# Substitutions in a minibinder against a DUF2730 family protein

The target is a DUF2730 family protein from Azospirillum.

Target sequence: MMPDWLKEWWPFIAVSIAIGSPLVQAWVGWSVRARFASKDDLAAEAKARNEAIDTERKSRHEREAEMREAAMAVRGRLDRVETAIEHLPTAEAVATLTLQLTRVEGKLAVFEERANGFVALFERTDRQVQIMDEFLRRANS

Starting binder sequence: MEEMIKDFEENAKAYLKLAEEVKKDIEEDDGFEEIDVLGEEMIFMLKLQAKKQLMRAEFLKKLQ

Backbone model:
């Protein structure tokens, strides 16, 4: 008993009927001339989209790994600077370097937060693309 | 389908908003060059994702 779920899904059902009903004359004009190619076009487009999605996922993983490695390299250099600060004897030099270190650490934390937001957003949109692909397959069946 | 189109358009806006936030982070930074380079790379990837979302929305609009 999920009336709220029915209200959420009902617009999808109505839109599907509305597309089929009011777009018939545009669909007929396009579909009659290319109907025999319609399934081939949809299949070819779906395959191209699947290949593009696969390429994008590989590219995303490579870019995410590159970003993580670069962030780890920055952290390593930051740790080296922190060690150098501990060996400097003058209080003024130490205070200056400590402020710079804190600033860099703050910026790295912000960058990591942005990267986490990017990953989360990509995961959400990737699921939505998969839902769209499944919807189009059902509509084509 | 209109809901899916709206979702993709909203996704594009979210990507562009995040890209703008990263750009502001870089512009306020007088500090470490490597973080700025990573930020520029992230901006590029975010804008690319936004473009892909808009292309998907336009594709669905053509089916409508």
């Amino acid at each position: 008993m999920m009336p709220d779920w029915l209200k959420e899904w009902w617009p999808f059902i109505a839109v599907s009927i509305a597309i089929g009903s009011p777009l018939v004359q545009a669909w007929v004009g396009w579909s009659v001339r290319a109907r025999f190619a319609s399934k081939d076009d949809l299949a070819a487009e779906a395959k191209a989209r699947n290949e593009a999605i696969d390429t994008e996922r590989k590219s995303r993983h490579e870019r995410e790994a590159e970003m993580r490695e670069a962030a780890m390299a920055v952290r390593g250099r930051l740790d080296r600077v922190e060690t150098a600060i501990e060996h400097l004897p003058t209080a003024e030099a130490v205070a200056t370097l400590t402020l710079q270190l804190t600033r860099v650490e703050g910026k790295l934390a912000v960058f990591e937060e942005r990267a986490n937001g990017f990953v989360a957003l990509f995961e959400r949109t990737d699921r939505q693309v998969q839902i769209m692909d499944e919807f189009l397959r059902r509509a084509n069946s | 389908m209109e809901e899916m189109i709206k979702d993709f358009e909203e996704n594009a806006k979210a990507y562009l908003k995040l890209a703008e936030e990263v750009k502001k982070d870089i512009e306020e930074d007088d500090g470490f060059e490597e973080i700025d380079v990573l930020g520029e790379e992230m901006i590029f990837m975010l804008k690319l994702q936004a473009k892909k979302q808009l292309m998907r929305a336009e594709f669905l609009k053509k089916l409508q």

All structures and binding outcomes here are computer predictions, not measurements.

1. E21A with D25S: keep or toss? Result: Toss; predicted binding worsens sharply. In the starting binder's first helix, Glu21 and Asp25 form salt bridges with target Arg114, and Asp25 also touches target Val110. The mutant has no reliable docked structure. Removing both charges and shortening both side chains may leave too little to hold Arg114.

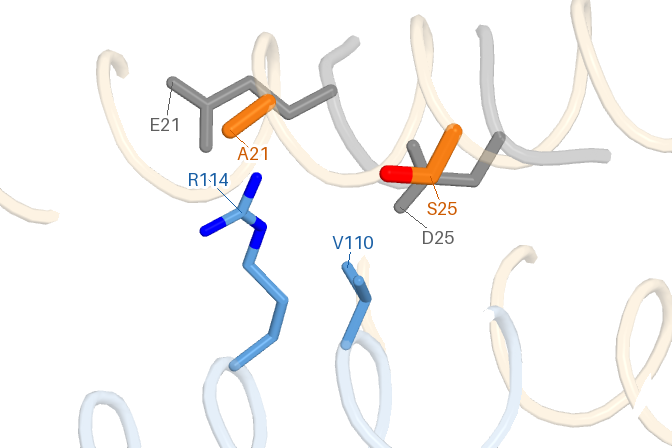
Binder substitutions E21A and D25S near target Val110 and Arg114, with old side chains gray, new ones orange and target residues blue. Here and below, any dashes link polar atoms that lie close in one sampled model; some don't hold up in repeat predictions, and the text doesn't count them.

2. Is the L18A, F32D mutant likely to gain or lose affinity? Result: Predicted to lose a great deal. Binder Leu18, in the first helix, rests against target Phe118, while Phe32, in the connecting loop, meets target Val104. The mutant cannot be placed with confidence. Shrinking one hydrophobic side chain and charging the other could each be costly.

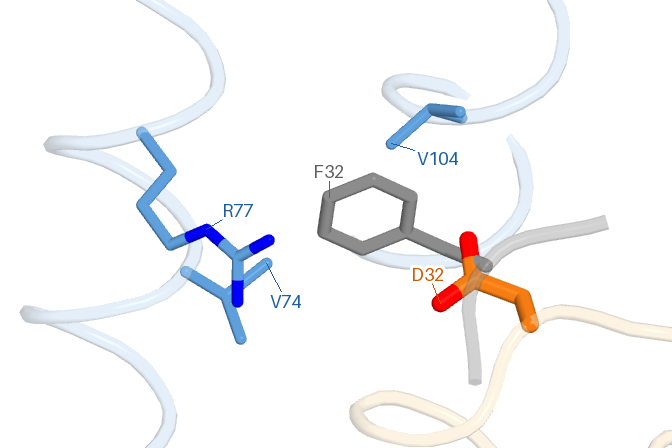
F32D, overlaid on the earlier pose, with target Val74, Arg77 and Val104.

3. Could M42K with Q64L boost binding? Result: No, it is predicted to reduce binding severely. Binder Met42, in the second helix, nestles among target Met67, Phe111, Arg114 and Ala115, whereas terminal Gln64 has no lasting contact. No dependable pose emerges. Lysine is the likelier culprit, bringing positive charge into a mostly nonpolar site beside an arginine.

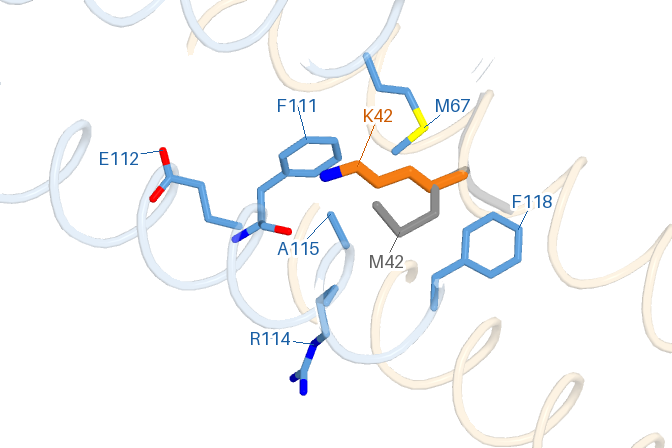
M42K, overlaid on the earlier pose, with target Met67, Phe111, Arg114 and Ala115 among the residues shown.

4. With A14E and Q53N, would the binder be stronger or weaker? Result: Stronger, by prediction, and this mutant becomes the current lead. In the first helix, Glu14 keeps alanine's contact with target Leu121 and adds a salt bridge to target Arg124. In the second, the shorter Asn53 only grazes target Thr125. The binder shifts: its Asn11 and Tyr15 gain hydrogen bonds to target Thr125 and the Leu121 backbone, respectively, while its Glu34 leaves target Val74 and Arg77. The benefit could come from either substitution or the resulting fit.

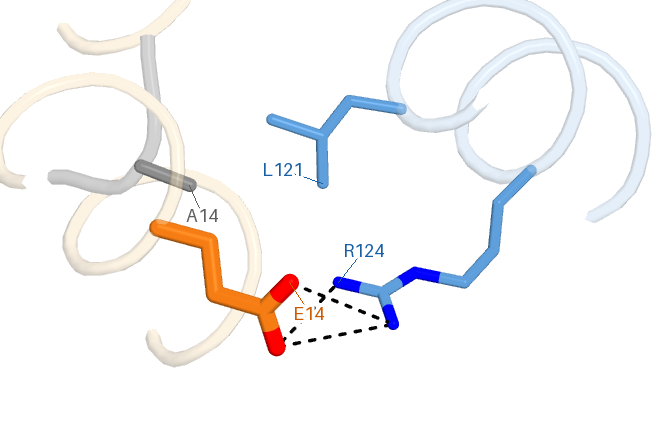
A14E with target Leu121 and Arg124.

5. E21K with F59E: keep or toss? Result: Either; predicted binding holds, so the current lead stays. Binder Lys21 gives up the salt bridge to target Arg114 but still lies against it. Position 59, in the second helix, loses only a faint contact with target Leu136. The acid at 21 thus seems dispensable, at least while binder Asp25 remains.

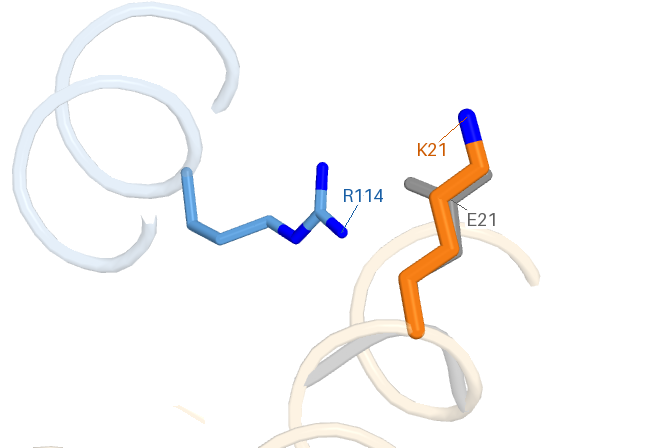
E21K with target Arg114, the old binder overlaid on the new pose.

6. Is the E14L, M45L mutant likely to gain or lose affinity? Result: Neither is predicted, and the current lead stands. Binder Leu14 still touches target Leu121 but cannot form the salt bridge with Arg124. In the second helix, Leu45 takes over methionine's contact with target Phe118. The bridge appears optional, perhaps because leucine suits the nonpolar Leu121.

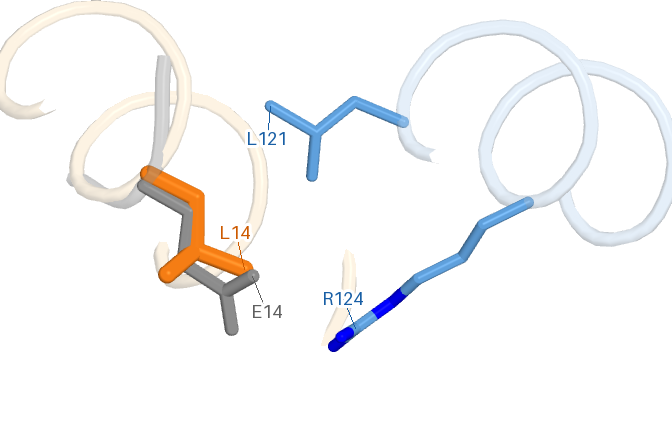
E14L with target Leu121 and Arg124.

7. Could F32L with R56K boost binding? Result: No, predicted binding stays level, and neither is adopted. Binder Leu32 meets target Val104 as phenylalanine did, and Lys56, in the second helix, preserves arginine's contact with target Val129. Nonpolar contact at 32 apparently needs no aromatic ring.

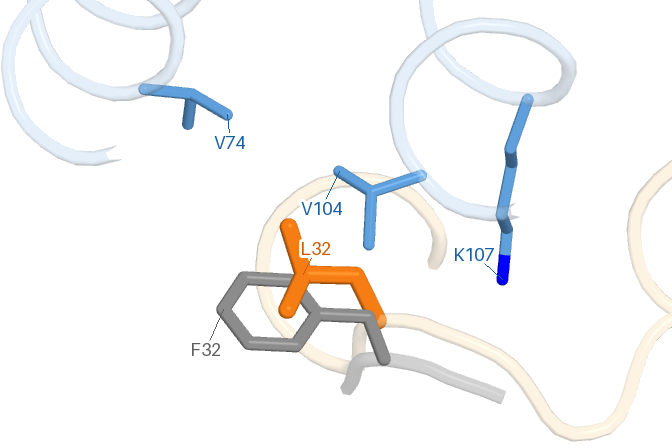
F32L with target Val74, Val104 and Lys107, the old binder overlaid on the new pose.

8. With E21Q and L46K, would the binder be stronger or weaker? Result: Predicted to be much weaker. In the current lead, Glu21 pairs with target Arg114, and Leu46, in the second helix, leans on target Phe118. The mutant yields no credible complex. Since position 21 tolerated lysine, suspicion falls on the new charge at 46, beside a hydrophobic ring.

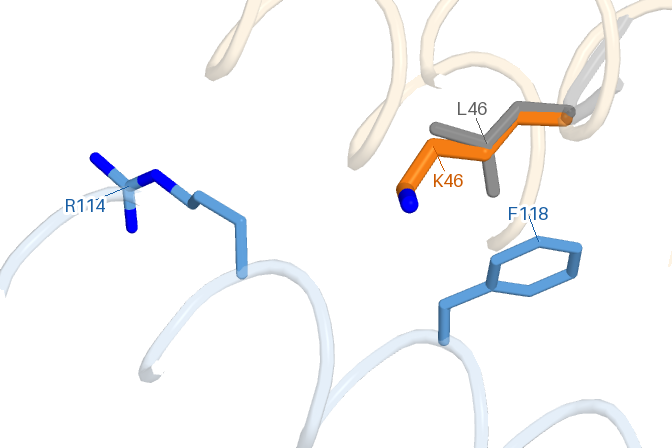
L46K, overlaid on the earlier pose, with target Arg114 and Phe118.

9. N11L with D30P: keep or toss? Result: Keep; predicted binding improves, making this the current lead. In the first helix, Leu11 replaces asparagine's hydrogen bonds to target Arg124, Thr125 and Gln128 with close packing against them. In the loop, Asp30 only brushed target Arg103, whereas the Pro30 backbone hydrogen-bonds to it. Binder Met4 and Leu18 also reach target Ile131 and Leu121, respectively, and the Asp29 backbone bonds to target Lys107. Leucine may suit the carbon-rich parts of its polar neighbors, and proline may steady the loop, but their contributions are not separated.

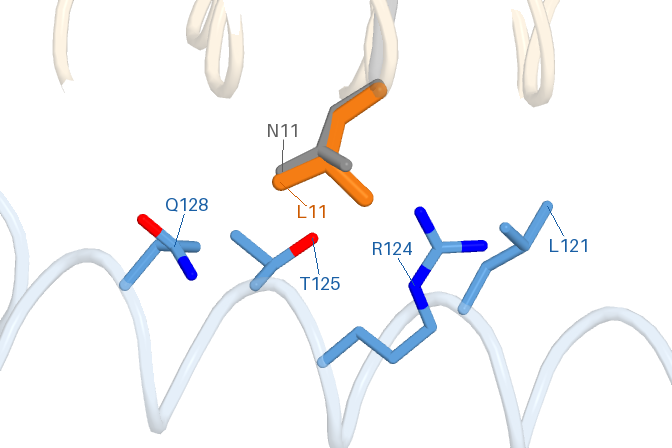
N11L with target Leu121, Arg124, Thr125 and Gln128, the old binder overlaid on the new pose.

10. Is the D29Q, G31E mutant likely to gain or lose affinity? Result: Neither is expected, so the current lead remains. Both loop positions keep their backbone hydrogen bonds to target Lys107. Position 29 loses its packing against Lys107 and its salt bridge to target Arg103, and binder Pro30 also lets go of Arg103. The Arg103 contacts look expendable.

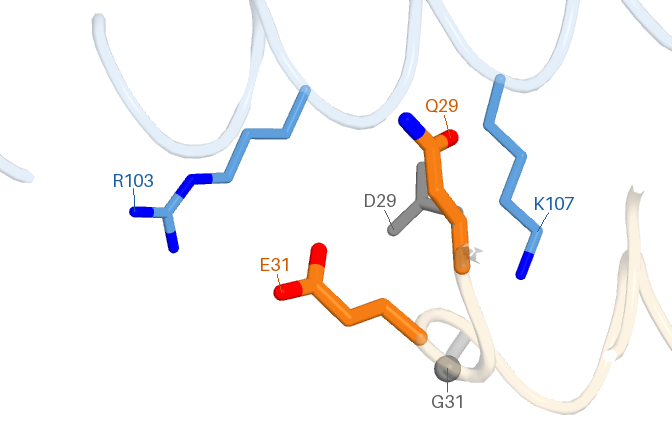
D29Q and G31E with target Arg103 and Lys107.

11. Could E40Q with F44L boost binding? Result: No, computed binding stays about the same, and neither is carried forward. These positions in the binder's second helix make no persistent target contact before or after, which fits the outcome even though the pose moves.

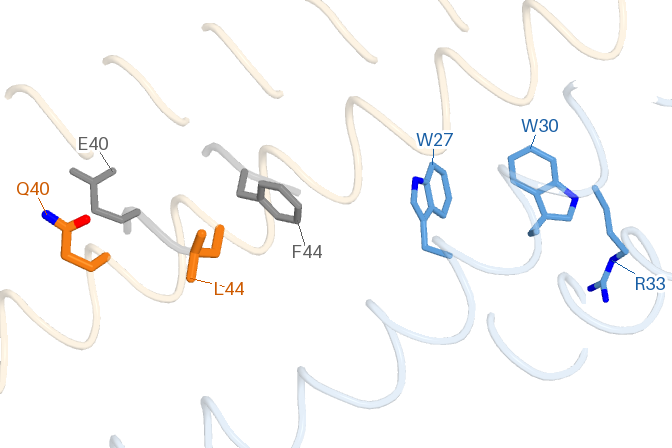
E40Q and F44L with target Trp27, Trp30 and Arg33.

12. With P30Q and L46A, would the binder be stronger or weaker? Result: Neither; predicted binding is comparable, and the current lead stays. Binder Gln30 retains the backbone bond to target Arg103, so that bond needs no proline. Ala46 still touches target Phe118, now joined by binder Met42, while binder Leu18 slips off target Gly117. Position 46 seems to accept shrinking more readily than positive charge.

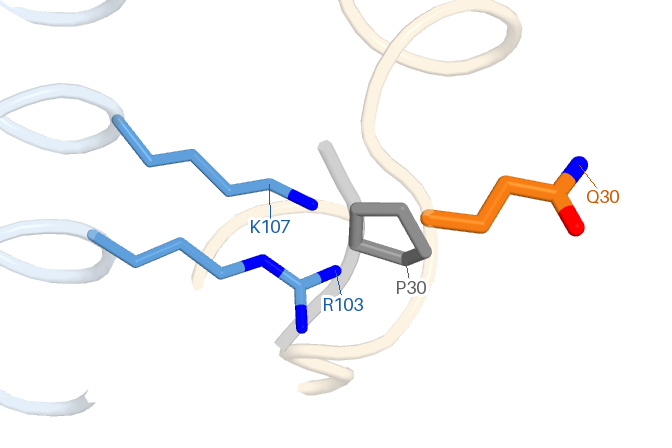
P30Q with target Arg103 and Lys107.

13. E34P with M45L: keep or toss? Result: Either; predicted binding is unaffected, and the current lead carries on. Binder position 34 has no stable target contact with either residue, and sits at the start of the second helix, where proline is often tolerated. Binder Leu45 again substitutes for methionine against target Phe118.

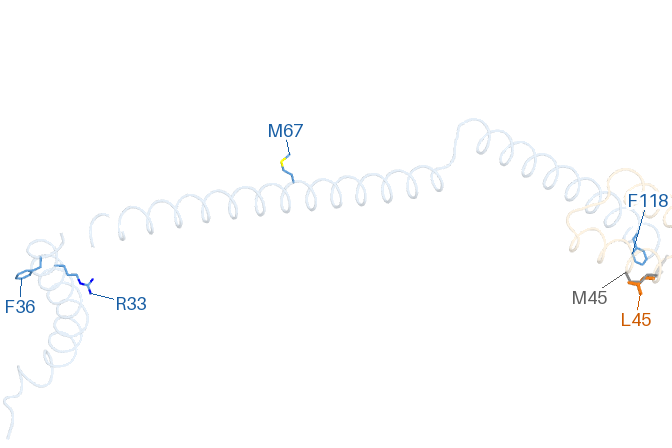
M45L with target Arg33, Phe36, Met67 and Phe118.

14. Is the E14D, E40R mutant likely to gain or lose affinity? Result: Predicted affinity holds, so neither substitution is adopted. Although shorter, binder Asp14 keeps both the contact with target Leu121 and the salt bridge to Arg124 as the pose shifts. The charge reversal at binder position 40 stays clear of the interface.

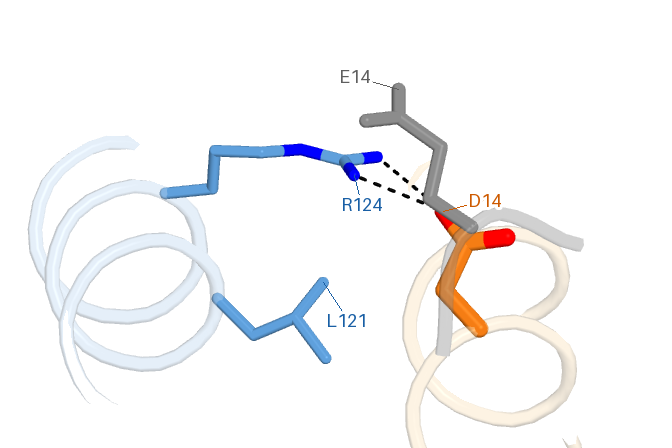
E14D with target Leu121 and Arg124.

15. Could M42R with K52L boost binding? Result: No, it is predicted to reduce binding. Binder Arg42 still touches target Phe111 and Ala115 and hydrogen-bonds to the Phe111 backbone, but loses methionine's contact with Arg114. Position 52, in the same helix, has no consistent contact either way. The pose moves, taking binder Met45 and Gln49 off target Phe118 and breaking binder Gly31's bond to target Lys107. As with lysine, positive charge at 42 is the probable cause.

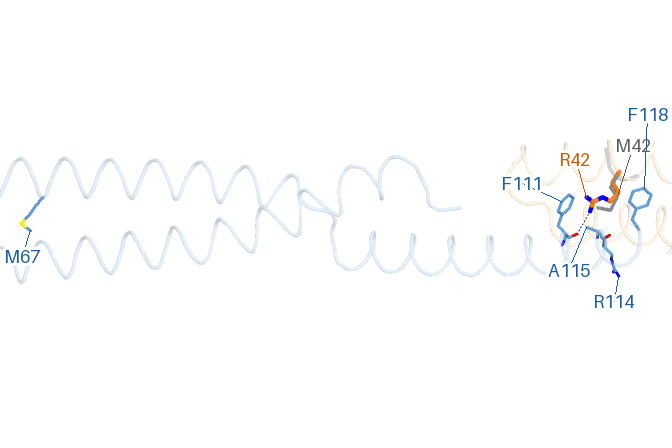
M42R with target Met67, Phe111, Arg114, Ala115 and Phe118.

16. With D7Q and R56H, would the binder be stronger or weaker? Result: Neither, by prediction, and the current lead is unchanged. Binder Gln7, in the first helix, touches target Gln128 as aspartate did, while His56 trades target Val129 for Met132. Neither position appears to need its charge.

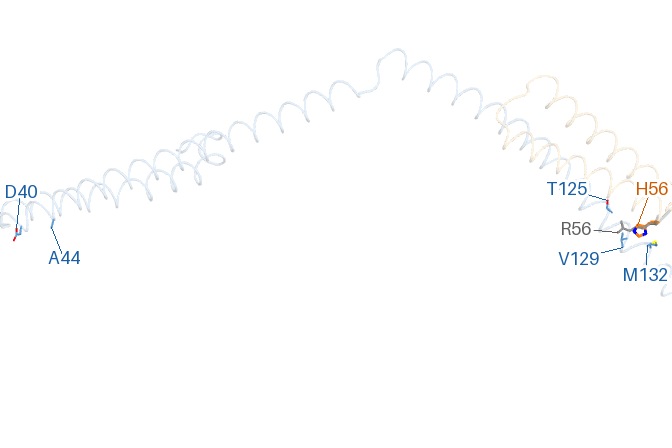
R56H with target Thr125, Val129 and Met132 among the residues shown.

The best design overall is mutant 9, carrying N11L, A14E, D30P and Q53N. It is predicted to bind far better than the starting binder, with a confidently modelled interface.

Final binder sequence: MEEMIKDFEELAKEYLKLAEEVKKDIEEDPGFEEIDVLGEEMIFMLKLQAKKNLMRAEFLKKLQ

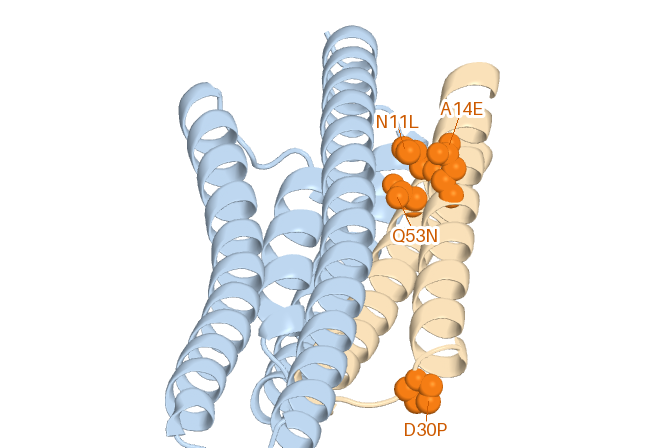
The final complex, with the target pale blue, the binder pale orange and side chains that differ from the start as orange spheres.

The predictions favor a binder that covers the target's helical face from Arg103 to Phe135 with mostly nonpolar side chains. At the center, they favor methionine at binder position 42 against target Phe111, Arg114 and Ala115, with binder Tyr15, Leu18, Met45 and Leu46 around target Phe118. Leucine also serves at 45, and alanine at 46. Binder Met4 and Phe8, never varied, cover target Met132 at one end, while phenylalanine or leucine at 32 covers target Val104 at the other.

The favored design also has leucine at binder position 11, against target Arg124, Thr125 and Gln128. Position 14 accepts glutamate, aspartate or leucine beside target Leu121. Binder Asp25 pairs with target Arg114, and the loop backbone bonds to target Lys107.

The predictions argue against positive charge at binder positions 42 or 46, trimming both acids at 21 and 25, and stripping hydrophobic bulk from 18 and 32 together. Each warning comes from paired substitutions, so blame on any single residue remains an inference.